The target is a winged helix-turn-helix transcriptional regulator from Opitutae. Its binding site is mostly helical, with a few loop residues, and mixes aromatic, aliphatic, polar and charged side chains.

Target sequence: MKQPNLPETHLEAWRRYYVSFWRIFAAIEADLQAAGLPSLSWYDALYELYLAPDRHLRMSELARSALLSRSGLTRLVDKLEKEKLIERKSCPVDGRVQHAVLTDKGVEVLRKIWPVYRAGIAKYFAAHLSDDEAQEFARLMSKVVSAMEQMPGAPACEKNKKLPE

The starting design is an 81-residue minibinder: NIYDAASRVLDIIEAGPNDNSEELLEEIEEIVEEVEEELEEMDEDDIDPNDDMILEFMKFLYNEYAEMIERAEERRRREQQ

Here is the predicted structure of the unmutated complex.
């Protein structure tokens, strides 16, 4: 079977996508580091716990919510606990079941990360686009994601994420 | 740091193929190997989850540049026919 022809226009669009994603990601990570704040992977995990009832998730639930590998998640959880941003608790009924519980310090860190992250989005991404361009970009990316969700075996798309105040 | 390493690799990608491309491809490979060695020497508790992702991204970029070189060479061969 012949490979589909991949036009240069689509290849260029693909390269612009991954280069811009990386440049923006790296710039925001640098801003977080300069502010003495943890990486965006910490933000994602803390935010999932913040949204959860009573700030509790089972480790299995946190793993399903985060798009990290099991080893990456384990390392992240260990770091979060070491920094006292979360606590591990065993279920009283079944000691094999572990929960991650967001601490007040974890909420404070989450709130400190967001302004830096928001400023980065504004500075590195949004400031370079008109309103119409941002709307078209969102439309195009949604078109691709929607098409992927209809493919056999596609990963489930997470929806309705909210940012901390 | 690993972010500086990945940014250097991206600079090479964005410049595109040139007369020094084989040397630049070797530079990317050396950068990837240095980062791999650094991560292997680190305590597992000190490795950030982003570090693994960034390493895999740089390996992806190595393959991208190799393909860019190959496409440029194929174009040149066609023009000589």
């Amino acid at each position: 079977m012949k490979q589909p022809n991949l036009p240069e226009t689509h290849l260029e669009a693909w390269r612009r996508y991954y280069v811009s994603f990386w440049r923006i990601f790296a710039a925001i990570e640098a801003d977080l580091q300069a502010a003495g704040l943890p990486s965006l992977s910490w933000y994602d995990a803390l935010y999932e716990l913040y949204l959860a009832p009573d700030r509790h998730l089972r480790m299995s639930e946190l793993a399903r919510s985060a798009l990290l590998s099991r080893s990456g998640l384990t390392r992240l959880v260990d770091k979060l606990e070491k920094e006292k941003l979360i606590e591990r608790k065993s279920c009283p009924v079944d000691g094999r079941v572990q929960h991650a519980v967001l601490t007040d310090k974890g909420v404070e860190v989450l709130r400190k990360i967001w302004p830096v992250y928001r400023a980065g989005i504004a500075k590195y991404f949004a400031a370079h686009l008109s309103d119409d361009e941002a709307q078209e970009f969102a439309r195009l990316m949604s078109k691709v994601v929607s098409a992927m969700e209809q493919m056999p075996g596609a990963p489930a798309c997470e929806k309705n994420k909210k940012l901390p105040e | 740091n690993i972010y500086d390493a990945a940014s250097r690799v991206l600079d090479i990608i964005e410049a595109g193929p040139n007369d020094n491309s084989e040397e630049l491809l070797e530079e990317i490979e050396e950068i990837v190997e240095e980062v791999e060695e650094e991560l292997e020497e680190m305590d597992e508790d000190d490795i950030d989850p982003n570090d693994d992702m960034i390493l895999e991204f740089m390996k992806f970029l190595y393959n991208e540049y190799a393909e860019m070189i190959e496409r440029a060479e194929e174009r040149r061969r066609r023009e000589q026919q």

All structures and binding outcomes here are computed predictions, not measurements. Each candidate makes changes to the parent sequence, the best binder so far. Residues belong to the binder unless marked as the target's.

## Candidate 1

Is it true that Leu10→Gln would leave binding unaffected?

Result: No, predicted binding drops, and the parent sequence stays. In helix 1, Leu10 rests against target Trp22 and Arg23. The candidate has no reliable pose, but a polar amide plausibly suits this spot less than a hydrocarbon does.

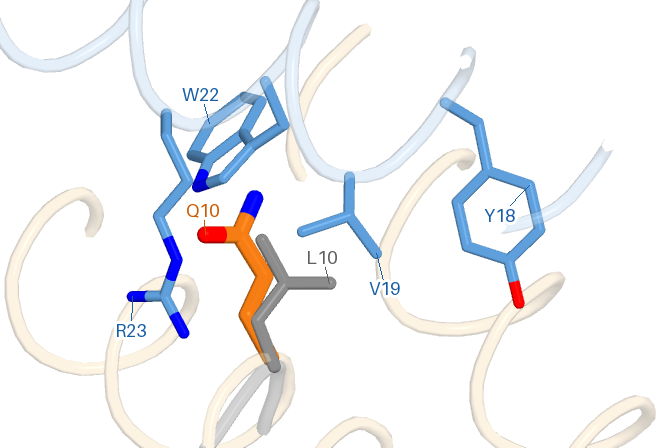
Leu10→Gln laid onto the parent's pose, with the old side chain gray, the new one orange, and target Tyr18, Val19, Trp22 and Arg23 blue. Each close-up shows one of several predicted models, with close polar atoms joined by dashes; a bond that most other predictions lack is treated as absent in the text.

## Candidate 2

Can you help me understand how Glu14→Arg affects recognition of the target?

Result: Predicted recognition suffers, so Glu14 stays. This helix 1 residue touches target Val19 and forms a salt bridge with target Arg23. Reversing its charge probably turns attraction into repulsion, though the new geometry is uncertain.

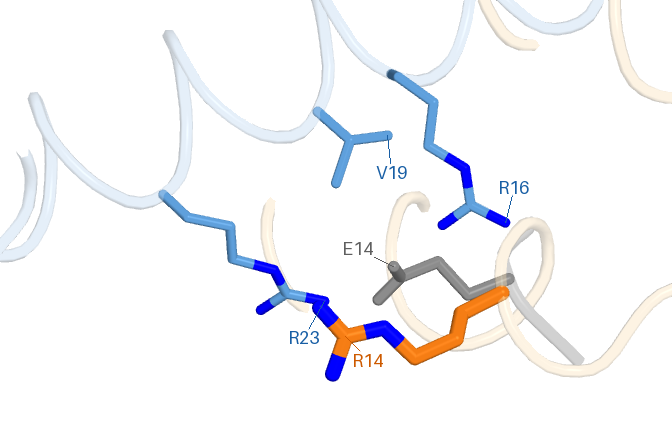
Glu14→Arg beside target Arg16, Val19 and Arg23.

## Candidate 3

Phe57→Tyr: keep or toss, binding-wise?

Result: Toss; modelled binding worsens. Phe57, in helix 3, lies against target Tyr18 and Trp22. An added hydroxyl may be hard to accommodate among these rings, but no trustworthy pose confirms this.

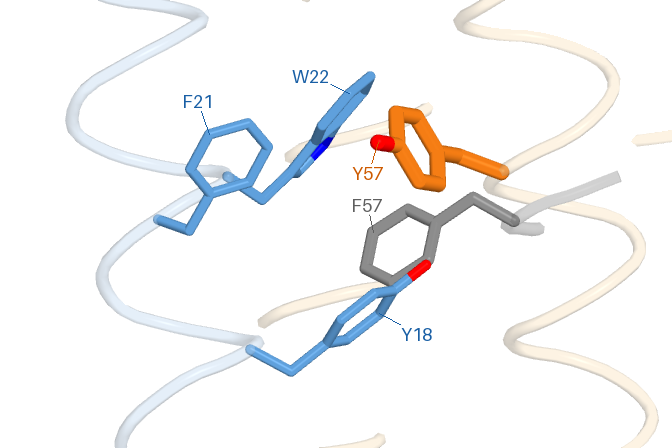
Phe57→Tyr with target Tyr18, Phe21 and Trp22.

## Candidate 4

Is the Phe57→His candidate going to bind the target worse?

Result: Yes, it is predicted to bind worse, and Phe57 remains. Histidine's contacts are unresolved. Like tyrosine, it brings polarity, suggesting that target Tyr18 and Trp22 prefer a wholly nonpolar ring here.

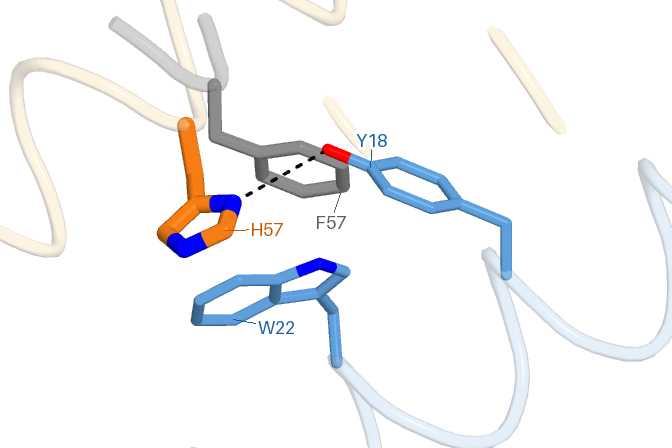
Phe57→His with target Tyr18 and Trp22.

## Candidate 5

Could Tyr3→Val, Pro49→Tyr and Phe57→Leu together weaken the interaction?

Result: Yes, they are expected to weaken it, and none is kept. In the parent sequence, Tyr3 of helix 1 meets target Glu29, Pro49 of helix 3 meets target Leu76, and Phe57 meets the target's aromatic pair. Losing two rings or crowding position 49 could be responsible, but the changes come together and yield no dependable pose.

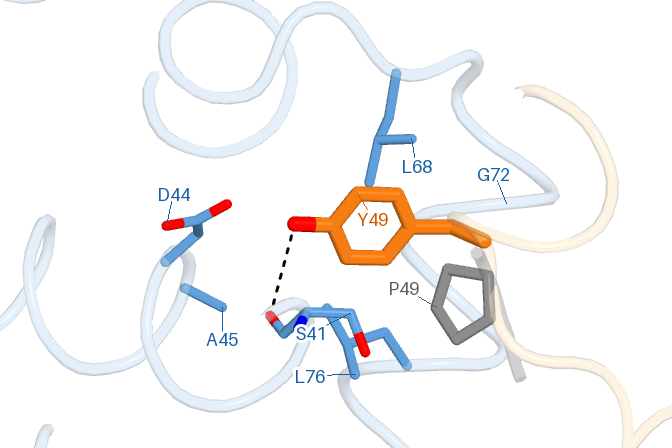
Pro49→Tyr near target Ser41, Leu68, Gly72 and Leu76.

## Candidate 6

Claim: Glu64→Pro makes a better binder than the parent sequence. Agree or disagree?

Result: Disagree; computed binding is worse, so Glu64 stays. It forms a salt bridge with target Arg15, and both leans on and hydrogen-bonds to target Tyr18. Although its placement is uncertain, proline cannot supply those polar contacts and may distort helix 3.

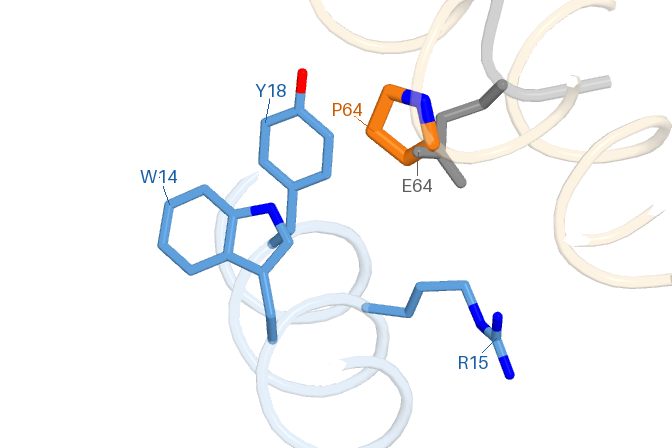
Glu64→Pro beside target Trp14, Arg15 and Tyr18.

## Candidate 7

Is it true that Tyr3→Phe, Glu14→Asn and Asp45→Ser would leave binding unaffected?

Result: No, predicted binding falls, and all are discarded. Position 3 keeps a ring, and the loop residue Asp45 only grazes target Lys79 to begin with. Losing the salt bridge from Glu14 to target Arg23 is a reasonable suspect, but no change is isolated and the new contacts are unknown.

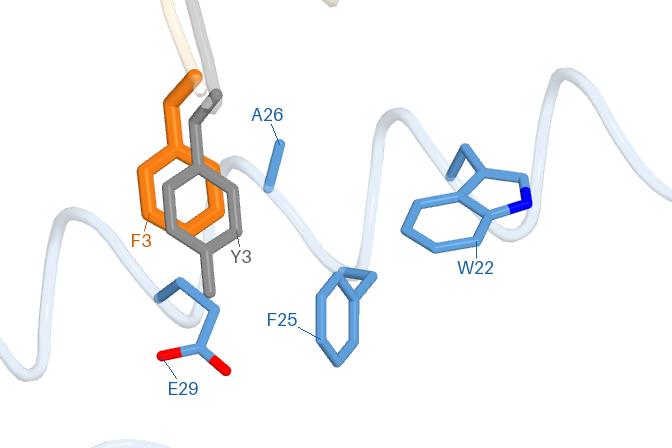
Tyr3→Phe with target Trp22, Phe25, Ala26 and Glu29.

## Candidate 8

What does Arg71→Glu do to recognition of the target?

Result: Predicted recognition looks essentially the same, and the parent sequence stands. In helix 3, Arg71 sits near the similarly charged target Arg15. Glutamate makes a salt bridge there but meets another like charge, target Glu8, so the effects may cancel. Elsewhere, Asp48 gains hydrogen bonds to target Ser39 and Ser41, while Asn50 loses its bond to target Ser39.

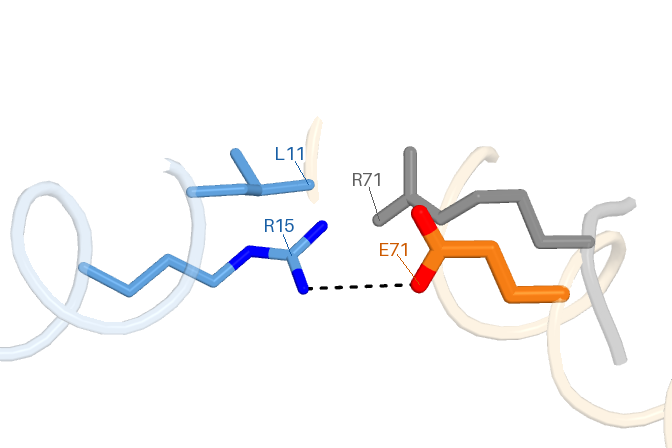
Arg71→Glu near target Leu11 and Arg15.

## Candidate 9

Asn50→Thr: keep or toss, binding-wise?

Result: Either; modelled binding is about the same, and the parent sequence retains Asn50. This helix 3 residue hydrogen-bonds to target Glu29 and Ser39, whereas threonine only brushes target Ser39, Ser41 and Leu68. Those bonds may be worth little, or their loss may be offset as Arg71 no longer sits close to target Arg15.

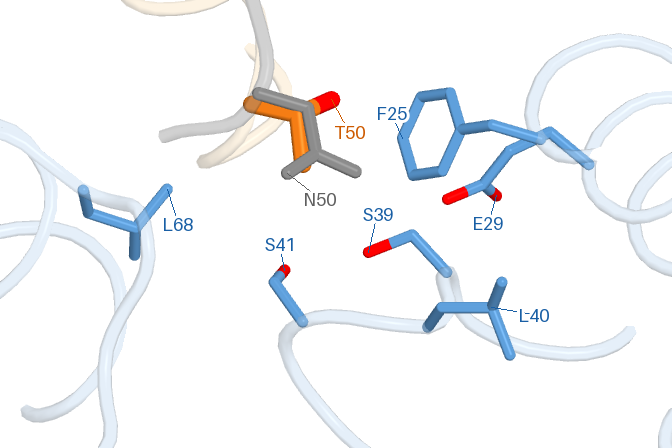
Asn50→Thr among target Glu29, Ser39, Ser41 and Leu68.

## Candidate 10

Is the Leu10→Asp candidate going to bind worse?

Result: Yes, the prediction is worse, and the change is dropped. Aspartate might seem a partner for target Arg23, but no credible pose emerges. As with glutamine, the likely cost is nonpolar contact with target Trp22 and Arg23.

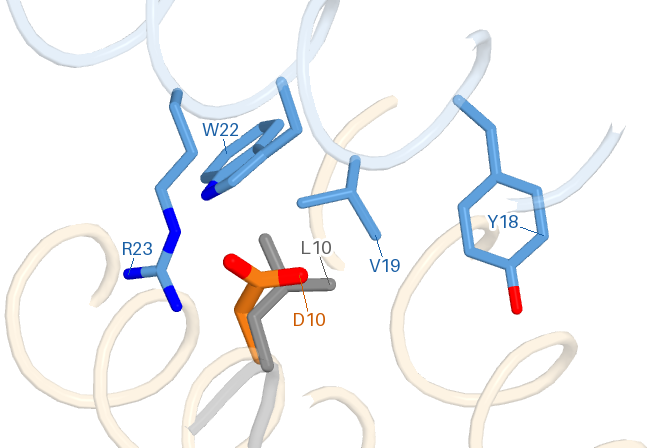
Leu10→Asp laid onto the parent's pose, beside target Tyr18, Val19, Trp22 and Arg23.

## Candidate 11

Could Glu44→Ala, Ile54→Val and Leu61→Pro weaken the interaction?

Result: Yes, they are predicted to, and none carries forward. The loop residue Glu44 scarcely reaches target Arg75, while Ile54 and Leu61 in helix 3 press against target Trp22 and Tyr18, respectively. The candidate cannot be placed reliably; a helix disrupted by proline or a shorter reach at position 54 could each contribute.

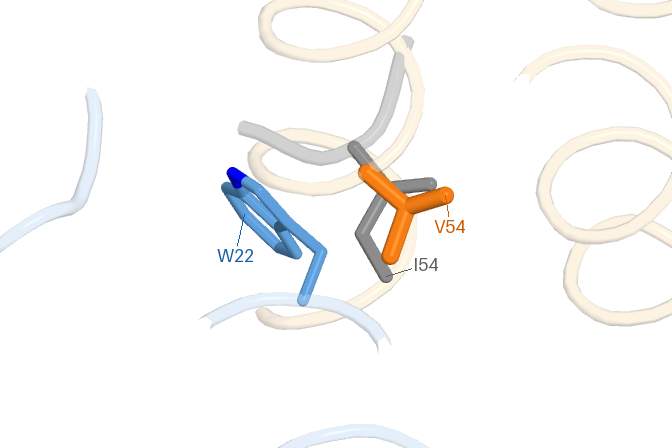
Ile54→Val beside target Trp22.

## Candidate 12

Claim: Tyr3→Asn, Glu14→Trp and Arg71→Glu improve on the parent sequence. Agree or disagree?

Result: Disagree; computed binding worsens, and the set is discarded. Arg71→Glu is roughly neutral alone, which points toward the other changes. They remove the ring against target Glu29 and a charge paired with target Arg23, though what replaces these contacts is unclear.

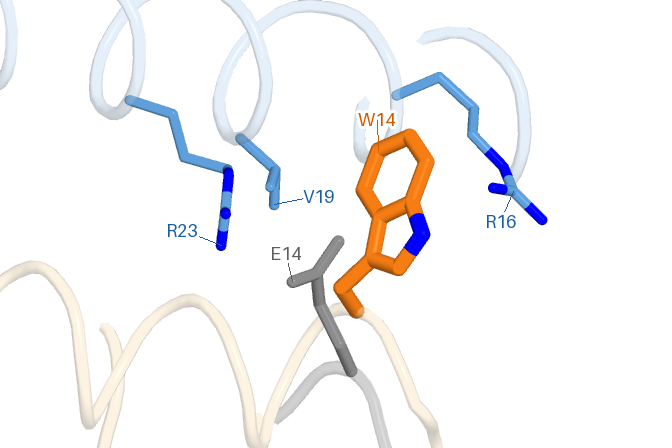
Glu14→Trp with target Arg16, Val19 and Arg23.

## Candidate 13

Is it true that Leu10→Val would leave binding unaffected?

Result: No, predicted binding rises sharply, and this becomes the parent sequence. Valine keeps leucine's contacts with target Trp22 and Arg23 and adds target Val19. Ser7 gains a hydrogen bond to target Trp22, and Asp45 a backbone hydrogen bond to target Lys79. Meanwhile, Asn50 loses its bond to target Ser39, and Glu64 its salt bridge with target Arg15.

Given the glutamine and aspartate results, position 10 appears to need a nonpolar side chain, and a compact one may let helix 1 settle more snugly.

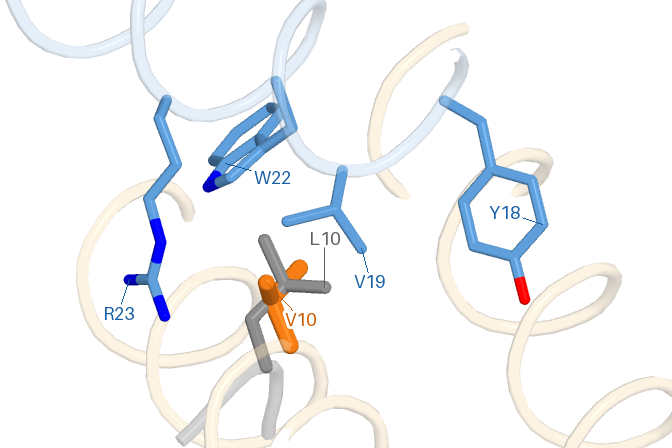
Leu10→Val with target Tyr18, Val19, Trp22 and Arg23.

## Candidate 14

Can you help me understand how Asp46→Ile, Glu64→Val and Arg71→Ile affect recognition?

Result: Predicted recognition suffers greatly, so none is kept. In the new parent sequence, the loop residue Asp46 skims target Lys79, Glu64 touches and hydrogen-bonds to target Tyr18, and Arg71 pairs with target Glu8 while resting on target Leu11. Nonpolar replacements cannot make those polar bonds, which may explain the drop, though there is no firm pose to inspect.

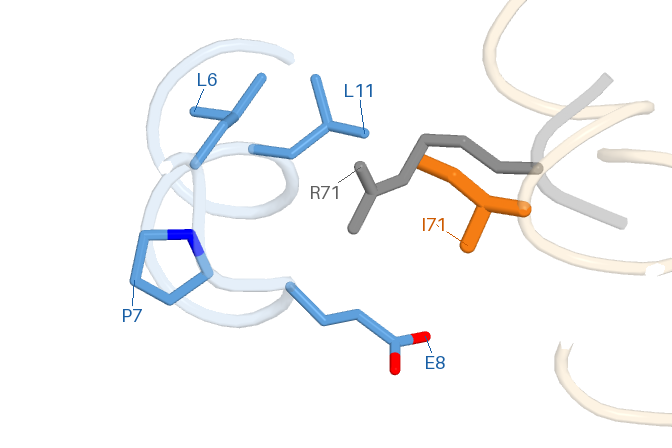
Arg71→Ile near target Leu6, Pro7, Glu8 and Leu11.

## Candidate 15

Ser7→Asp, Asn50→Ser and Met53→Phe: keep or toss, binding-wise?

Result: Keep; modelled binding improves, and all three join Val10 in the parent sequence. In helix 1, Asp7 preserves serine's hydrogen bond to target Trp22 and adds a salt bridge with target Arg23. Where Asn50 bonds to target Glu29 and Ser41, Ser50 bonds to target Ser39 and Ser41, including a backbone bond to the latter. In helix 3, Phe53 extends methionine's contact with target Phe25 to target Phe21 and Leu68, as a broad ring might on a nonpolar patch.

Elsewhere, Tyr3 gains a hydrogen bond to target Glu29, and Asp48 to target Ser39 and Trp42. Asp52 loses its bond to target Ser71, and Glu64 its bond to target Tyr18. No single change can take the credit.

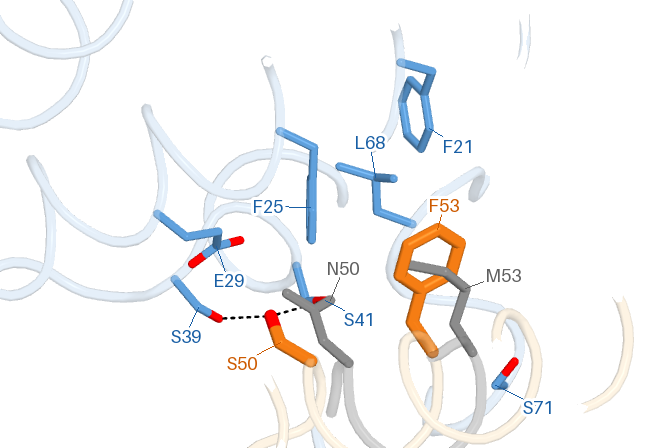
Asn50→Ser and Met53→Phe among target Phe21, Phe25, Glu29, Ser39, Ser41 and Leu68.

## Candidate 16

Is the candidate with Glu14→Val, Phe53→Tyr and Ile54→Met going to bind worse?

Result: Yes, it is predicted to bind far worse, and the parent sequence holds. Valine cannot make Glu14's salt bridges with target Arg16 and Arg23. Tyrosine adds a hydroxyl to the ring facing target Phe21, Phe25 and Leu68, and flexible methionine replaces the branched Ile54 against target Trp22 and Phe25. Any of these could hurt, and the bound arrangement is unresolved.

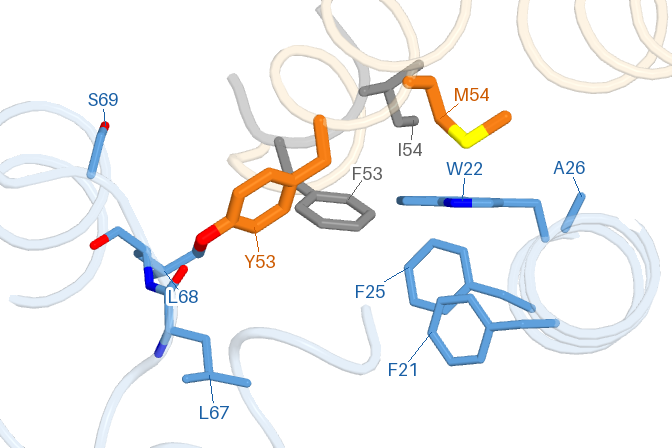
Phe53→Tyr and Ile54→Met with target Phe21, Trp22, Phe25 and Leu68.

## Candidate 17

Could Pro49→Ala, Glu64→Gly and Arg71→Met weaken the interaction?

Result: Yes, they are expected to weaken it, and none is kept. Ala49 retains target Leu76 but trades target Lys79 for Gly72. Gly64 gives up a hydrogen bond to target Trp14 and contact with target Tyr18. Met71 rests on target Leu6 and avoids the like charge of target Arg15, but loses arginine's bond to the target Leu6 backbone, salt bridge with target Glu8 and contact with target Leu11.

Elsewhere, Val10 loses touch with target Arg23, and Phe60 with target Tyr18. New contacts from Tyr3, Glu14 and Ser50 apparently do not compensate.

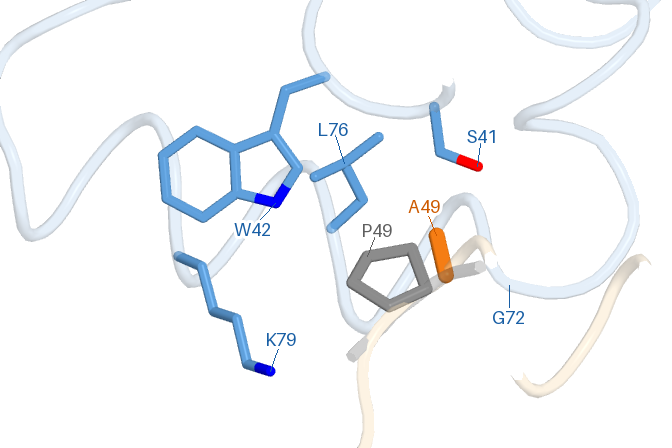
Pro49→Ala near target Gly72, Leu76 and Lys79.

## What the target wants

The best design overall is candidate 15, which carries Ser7→Asp, Leu10→Val, Asn50→Ser and Met53→Phe. Its interface is modelled with confidence, and its predicted binding is far better than that of the start.

Final sequence: NIYDAADRVVDIIEAGPNDNSEELLEEIEEIVEEVEEELEEMDEDDIDPSDDFILEFMKFLYNEYAEMIERAEERRRREQQ

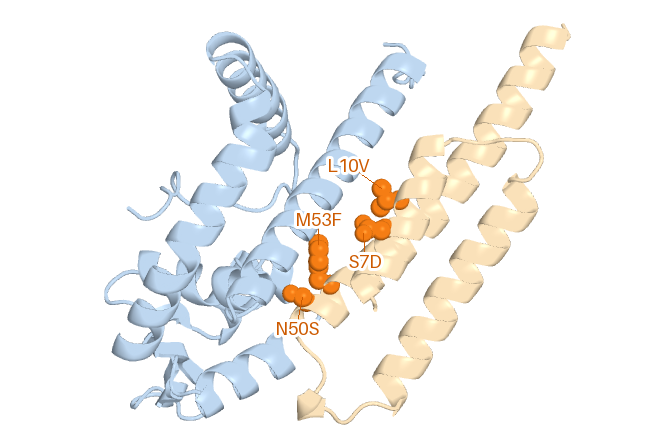
The whole final complex, with the target pale blue, the binder pale orange and side chains that differ from the start as orange spheres.

The predictions favor nonpolar side chains against the target's Tyr18, Val19, Phe21, Trp22 and Phe25. The clearest evidence is for compact valine at binder position 10 and phenylalanine at 57. Phe53, Ile54, Phe60 and Leu61 extend that surface, although their separate contributions are untested.

Around this core, the predictions favor acidic residues facing target Arg23: Glu14, supported in the modelled complex by Asp7 and Asp11. Asp48 and Ser50 supply hydrogen bonds around target Ser39, while Glu64 and Arg71 link the far end of helix 3 to target Trp14 and Glu8, respectively.

They disfavor polar residues at position 10, more polar rings at 57, a positive charge at 14 and proline at 64. Combinations that strip the polar side chains from both 64 and 71 also fare worse, and a new salt bridge may bring no predicted gain when it also puts like charges side by side.